# Mutations in a minibinder against a barstar-domain protein

The target, a Barstar (barnase inhibitor) domain-containing protein from Streptomycetaceae, posed a problem of mixed chemistry. Its site interleaves hydrophobic side chains with arginines and acidic loops, so a binder has to cover nonpolar surface while accommodating both charges. All structures and binding effects here were computational predictions, with no experimental measurements behind them.

Target sequence: MDPLRVRDVREWTEAVGDDADYLDYLSQQVGLGEWAAFTRAFMPRFVEVEGCILWDRVYEPDNFRTWYDQLQGDTTSIEATLNQFRLALYINIPEDRDSEAAASALAEEIAVSWRRCLRDAFPDRSFEVAASETEDGPVVSFVTVR

Starting binder, 75 residues: MRRFKEFLREIIDFLAERYDDDEVDEFADLLAEIIENITDTEDFREFLRLIWDFYTRGPIDIEELIRELRRRLER

Computed backbone of the complex, before any changes:
């Protein structure tokens, strides 16, 4: 996804001129902490527990036990429930067509990155990784193919 | 307005499997109050993130969730 699709990036780089690009934009907007946090969003860690592969951020043992019991140990259903990155919870997405399209394109890029990370971490497994549109904005999710 | 109705419905269904109807009804009433009274987009997302964190990572104590939501709503 071309960052210039996002209005704020485009308008800033056009106003600055001198061949400013997305790195110049980021250098003005964010610091080391934001850069480090972005790596977790794009290249997350995973855990394997009771036949499930989970995004490590959504795993807590007592919570997992509750879901495991409620879904009767159906590992695919547990994964579908927990393995969700709901972008609109963390990103303000203006309610215009261009902003929503850019957010969807961002979700697709995250899904591509997660698919690679899962393949590298679990080369003997297959995953279905999706960027989905919902009434609540884009959601990146995955399950193990069984 | 962002439509988190399906998300919140899923949370209510989860809690209804675990807790007494009175507790679940109190939570649902509190959600309705948040939806009606919180107009700032970032404040609303903070409430949603708290609920999502209890759903995915919390020990799922509905009384603590209700207490924390009420405390934040009254600020």
């Amino acid at each position: 996804m071309d960052p210039l699709r996002v209005r704020d990036v485009r308008e800033w780089t056009e106003a600055v001129g001198d061949d400013a690009d997305y790195l110049d934009y980021l250098s003005q907007q964010v610091g080391l902490g934001e850069w480090a946090a972005f790596t977790r969003a794009f290249m997350p860690r995973f855990v394997e527990v009771e036949g499930c592969i989970l995004w490590d951020r959504v795993y807590e043992p007592d919570n997992f036990r509750t879901w495991y019991d409620q879904l009767q140990g159906d590992t695919t259903s547990i994964e579908a429930t927990l393995n969700q990155f709901r972008l609109a919870l963390y990103i303000n997405i203006p309610e215009d067509r261009d902003s929503e399209a850019a957010a969807s394109a961002l979700a697709e890029e995250i899904a591509v990155s997660w698919r690679r990370c899962l393949r590298d971490a679990f080369p003997d497994r297959s995953f279905e990784v999706a960027a989905s549109e919902t009434e609540d904005g884009p959601v990146v999710s995955f399950v193990t193919v069984r | 307005m962002r439509r988190f109705k399906e998300f919140l419905r899923e949370i209510i269904d989860f809690l209804a499997e675990r807790y007494d109807d009175d507790e679940v009804d109190e939570f649902a009433d509190l959600l309705a109050e948040i939806i009606e009274n919180i107009t700032d987009t970032e404040d609303f997302r903070e409430f949603l993130r708290l609920i999502w964190d209890f759903y995915t990572r919390g020990p799922i104590d509905i009384e603590e969730l209700i207490r924390e939501l009420r405390r934040r709503l009254e600020r």

Each mutant was made from the best binder so far, called the reference, and compared with it. All mutations were in the binder and came in pairs, so neither member's effect was isolated.

## 1. R45H and D53S

In the binder's third helix, Arg45 packed against target Leu89 and Asn92, and Asp53 formed a salt bridge with target Arg57. The mutant was predicted to bind worse. It had no reliable pose, but shortening one side chain and neutralizing the other may have cost both interactions.

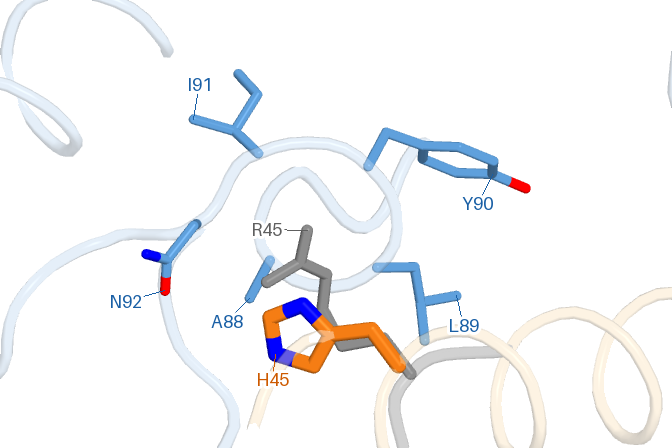
R45H near target Leu89 and Asn92, with the old side chain gray, the new one orange and target residues blue. Only one of the repeated predictions is pictured each time, with dashes for its possible hydrogen bonds; the text follows the consensus of the predictions, so the two can differ.

## 2. R45L and Y55S

Arg45 was changed along with Tyr55, which lay against target Trp67 and Thr81. The modelled interaction got weaker, and the binder's placement was uncertain. Serine probably could not replace the ring's broad contact.

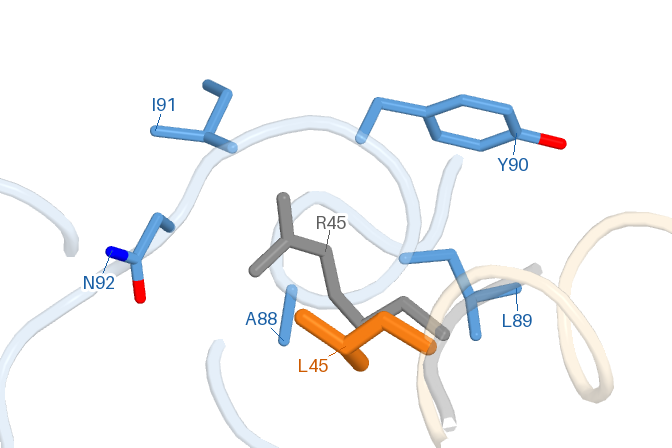
R45L beside target Leu89 and Asn92.

## 3. M1F and F7D

Binder Met1 had no steady contact, while Phe7, in the first helix, rested on target Arg86. Predicted binding worsened. No dependable pose emerged, though aspartate may have been too polar for position 7 despite the nearby arginine.

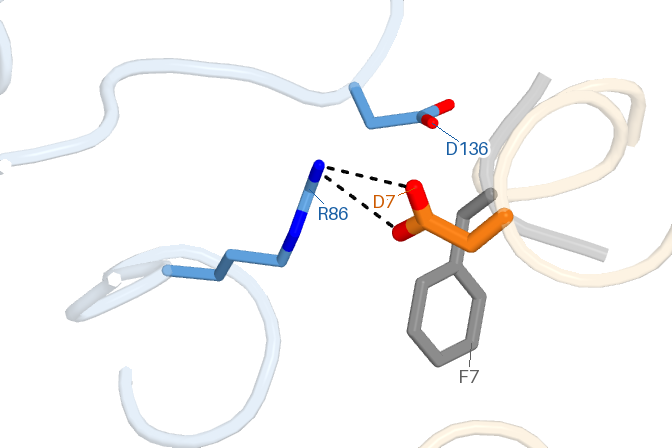
F7D with target Arg86 and Asp136.

## 4. E6Q and T56D

Binder Glu6 sat near the like-charged target Glu135, and Thr56 touched target Val58 and Leu82. This pair weakened the modelled interaction. The pose was unresolved, but a carboxylate against those nonpolar residues would plausibly be costly.

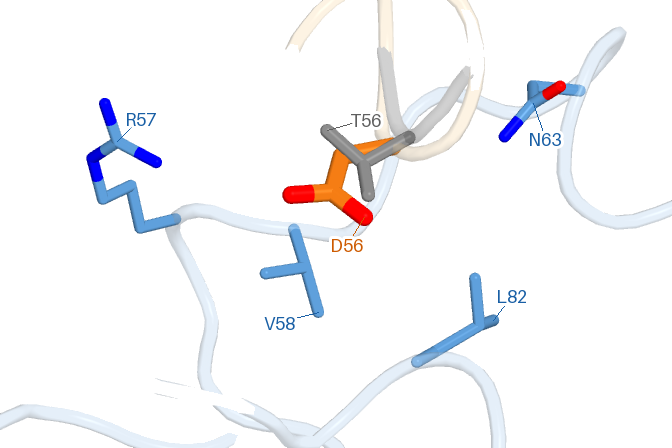
T56D near target Val58 and Leu82.

## 5. R45F and R49W

Both arginines met target Leu89; Arg49 also hydrogen-bonded to its backbone and packed against target Tyr90. The mutant was predicted to bind far worse. No trustworthy pose was found, and the rigid rings may have been unable to reproduce arginine's flexible packing and hydrogen bonding.

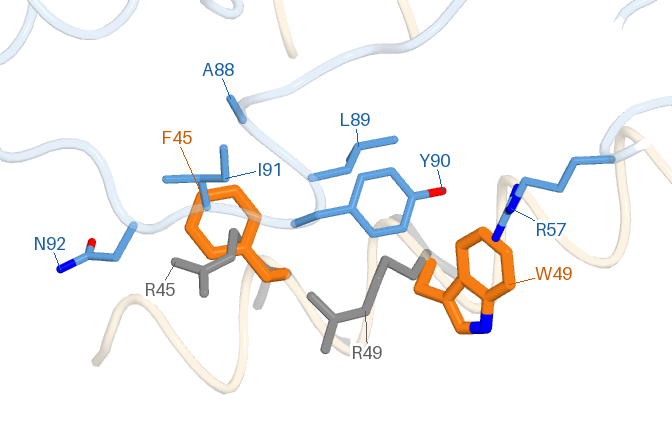
R45F and R49W near target Leu89 and Tyr90, with the mutant laid onto the earlier design's pose.

## 6. E10Q and T56Q

Binder Glu10 only grazed target Arg86, and Thr56 lay on target Val58 and Leu82. The modelled interaction got stronger, and this mutant replaced the starting design as the reference. Gln10 remained peripheral. Gln56 kept the Val58 contact and hydrogen-bonded to target Arg57 and the backbones of Leu82 and Gln84, while its own backbone bonded to target Asn63. A long, neutral amide, able to both donate and accept hydrogen bonds, probably suited these partners.

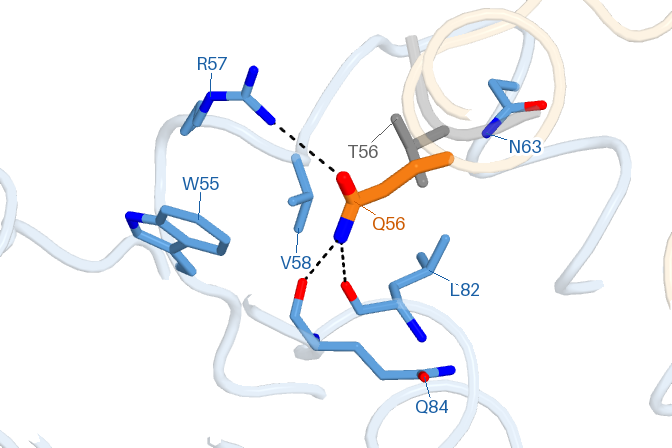
T56Q among target Arg57, Val58, Asn63, Leu82 and Gln84.

## 7. F4Y and Y55F

Phe4, in the binder's opening loop, covered target Ala88 and Leu89, and Tyr55 lay on target Trp67. The mutant was predicted to bind better and became the reference. Tyr4 packed on Ala88, with its backbone bonded to target Asp136. Phe55 retained its packing and backbone bond with Trp67 and also touched target Thr81, suggesting that the ring mattered there and the hydroxyl was dispensable.

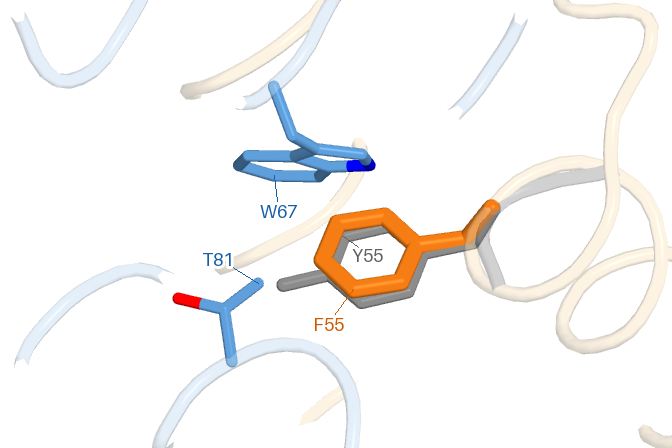
Y55F with target Trp67 and Thr81.

## 8. W52Q and Q56R

Binder Trp52 spanned target Gln84, Arg86 and Leu89, and Gln56 held its hydrogen-bond network. The modelled interaction became much weaker, with no credible pose. Losing the indole's surface, or placing a positive charge beside target Arg57, could have been responsible.

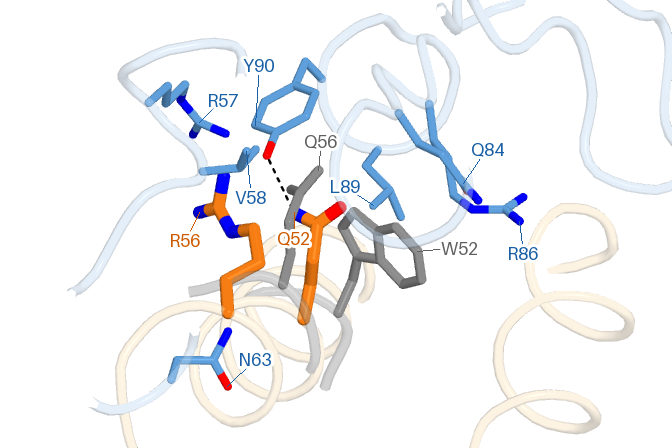
W52Q and Q56R near target Arg57, Gln84, Arg86 and Leu89.

## 9. R3L and D53F

Binder Arg3 formed a salt bridge with target Glu100, as Asp53 did with target Arg57. The prediction was for worse binding. Neither new residue contacted the target steadily, and hydrogen bonds gained elsewhere apparently did not offset the lost charge pairs.

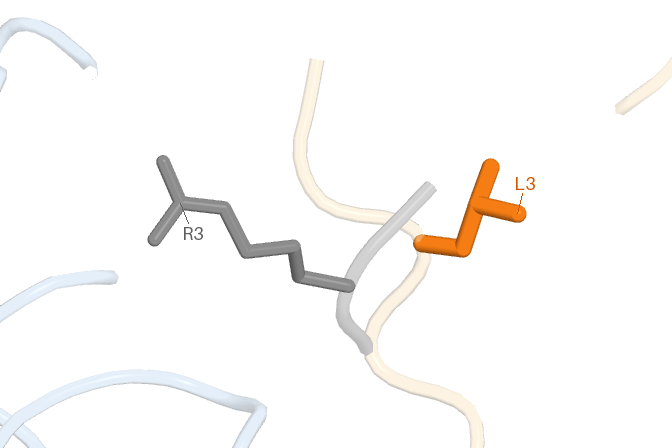
R3L, with the old binder laid onto the new pose and no target residue close enough to draw.

## 10. Y4W and F7Y

Binder Tyr4 touched target Ala88, and Phe7 now rested on target Leu89. The modelled interaction weakened. Trp4 packed more widely, reaching target Leu89 and Asp136, while Tyr7 traded Leu89 for target Arg86. The extra bulk may have fitted poorly, but the contacts offered no clear explanation.

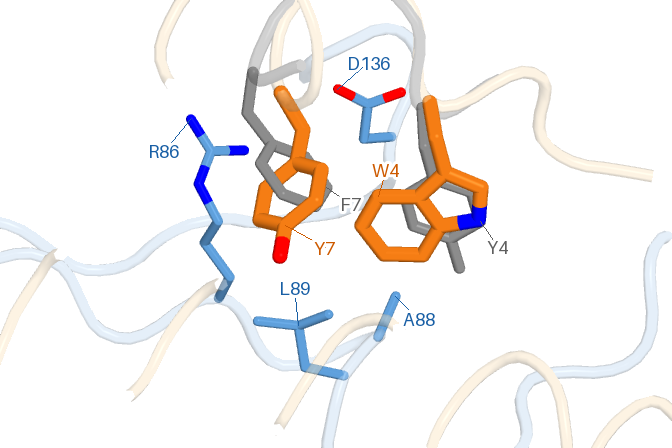
Y4W and F7Y with target Arg86, Ala88, Leu89 and Asp136.

## 11. Q10H and R45F

Binder Gln10 brushed target Arg86, while Arg45 lay along target Leu89, Ile91 and Asn92. This mutant was predicted to bind worse. His10 made no steady contact, and Phe45 kept only Asn92. Arginine's long, flexible chain perhaps followed this loop better, consistent with the earlier replacements.

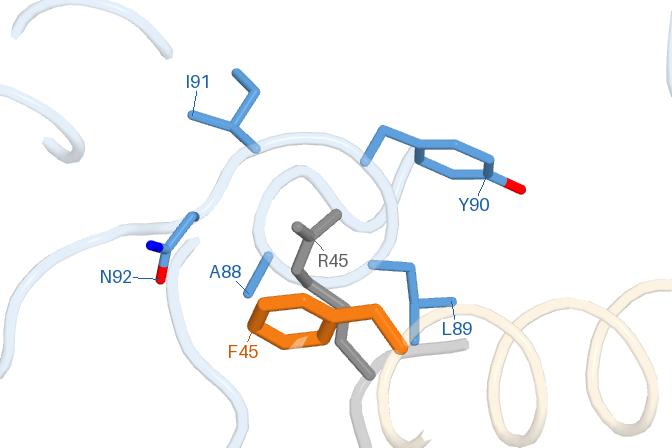
R45F with target Leu89, Ile91 and Asn92.

## 12. E6D and F7L

Binder Glu6 lay near the like-charged target Asp136, and Phe7 packed on target Leu89. The pair strengthened the modelled interaction and was carried forward. Asp6 stayed near Asp136, now bonding to it through the backbone, and formed a salt bridge with target Arg86. Leu7 touched both Arg86 and Leu89. Binder Arg2 and Gln10 gained hydrogen bonds to the target's Ile93 backbone and Gln84, respectively. The smaller side chains may have let the first helix seat more closely.

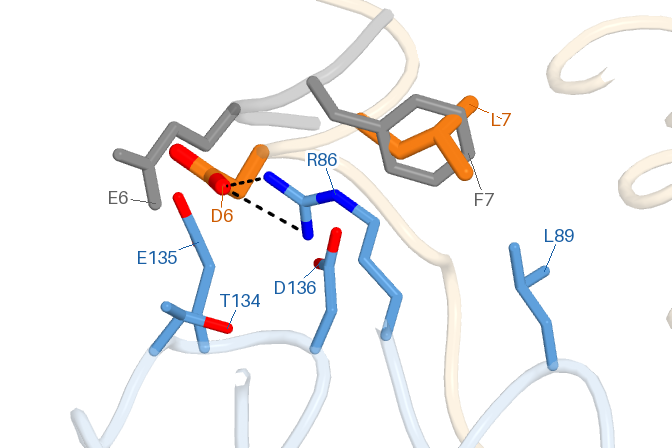
E6D and F7L with target Arg86, Leu89 and Asp136.

## 13. Y4H and G58N

Binder Tyr4 now hydrogen-bonded to the backbone of target Ala88 and packed on Ala88, Leu89 and Asp136; Gly58 scarcely reached target Asn63. Worse binding was predicted. Asn58 remained marginal, while His4 lost the hydrogen bond and the Leu89 contact, probably for lack of reach. Binder Gln56 also lost its bond to target Arg57.

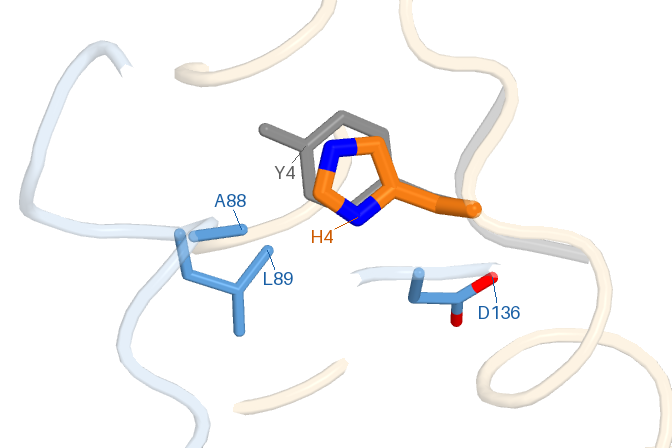
Y4H with target Ala88, Leu89 and Asp136.

## 14. D6S and E42A

Binder Asp6 paired with target Arg86, whereas Glu42 had no steady contact. The modelled interaction got weaker. Ala42 stayed out of contact, and Ser6 kept the backbone bond to target Asp136 and touched target Glu135, but lost the salt bridge. That bridge was probably worth more than relief from the neighboring negative charge.

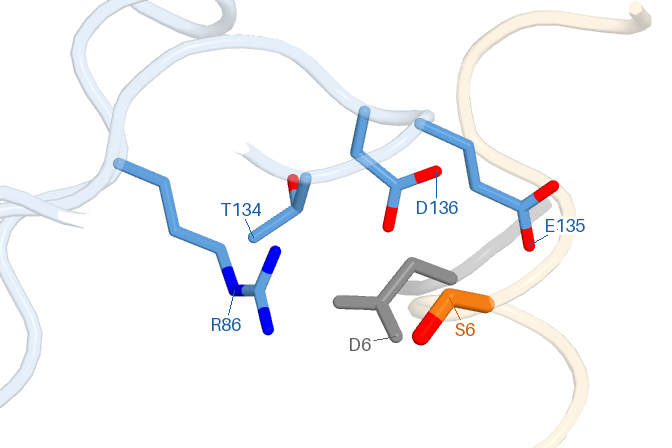
D6S with target Arg86, Glu135 and Asp136.

## 15. K5G and I35Y

Binder Lys5 packed on target Glu135 and bonded through its backbone to target Asp136; Ile35, in the second helix, had no steady contact. The mutant was predicted to bind better and became the reference. Gly5 kept only the backbone bond, Tyr35 stayed off the interface, and binder Phe14 gained contact with target Thr66. These changes did not clearly explain the gain.

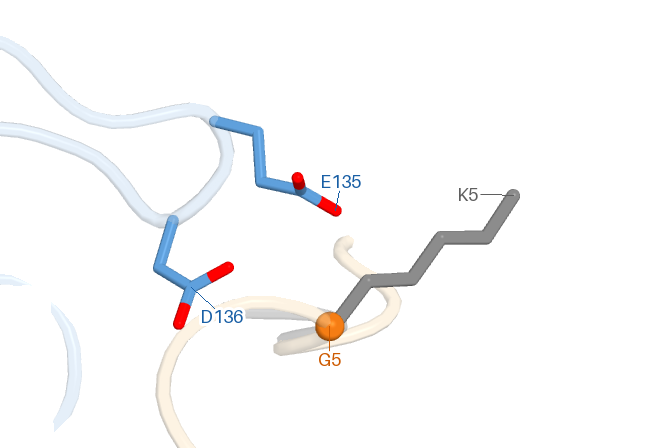
K5G beside target Glu135 and Asp136.

## 16. I38V and I60V

Neither of these binder loop isoleucines touched the target steadily. Predicted binding was essentially unchanged, and the reference was retained. Both valines also stayed off the interface, as might be expected of such conservative changes.

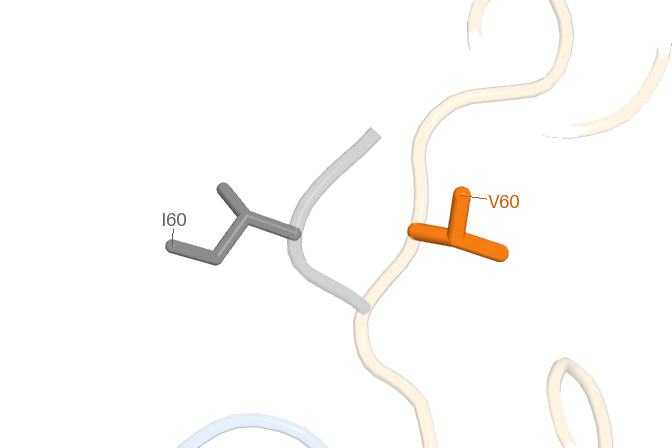
I60V, with no target residue close enough to draw.

## The final design

Mutant 15 was the best overall and was predicted to bind far better than the start, with a confidently modelled interface. It carried F4Y, K5G, E6D, F7L, E10Q, I35Y, Y55F and T56Q.

Final sequence: MRRYGDLLRQIIDFLAERYDDDEVDEFADLLAEIYENITDTEDFREFLRLIWDFFQRGPIDIEELIRELRRRLER

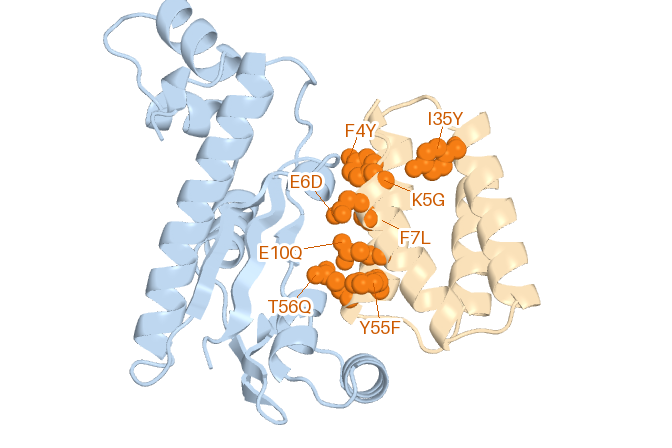
The final complex, with the target pale blue, the binder pale orange and side chains that differ from the start as orange spheres.

## What the target wants from a binder

The predictions favored two anchoring regions. Near the binder's N-terminus, they favored tyrosine at 4 against target Ala88 and Leu89, a short acid at 6 for target Arg86, and a compact hydrophobic residue at 7. Backbone bonds from positions 5 to 7 held target Asp136, while binder Arg2 and Arg9 paired with target Glu100 and Glu135.

In the third helix, they favored arginines at 45 and 49 along the target's Leu89–Asn92 stretch, tryptophan at 52 across target Gln84, Arg86 and Leu89, and an acid at 53 for target Arg57. Position 55 suited phenylalanine against target Trp67, which binder Phe14 also covered, and position 56 suited a neutral amide able to reach the target's backbone.

With the caveat that every mutation had a partner, the predictions argued against replacing those third-helix arginines, shrinking the aromatics at 52 and 55, removing the acids at 6 and 53, placing charge at 7 or 56, or enlarging the rings at 4 and 7.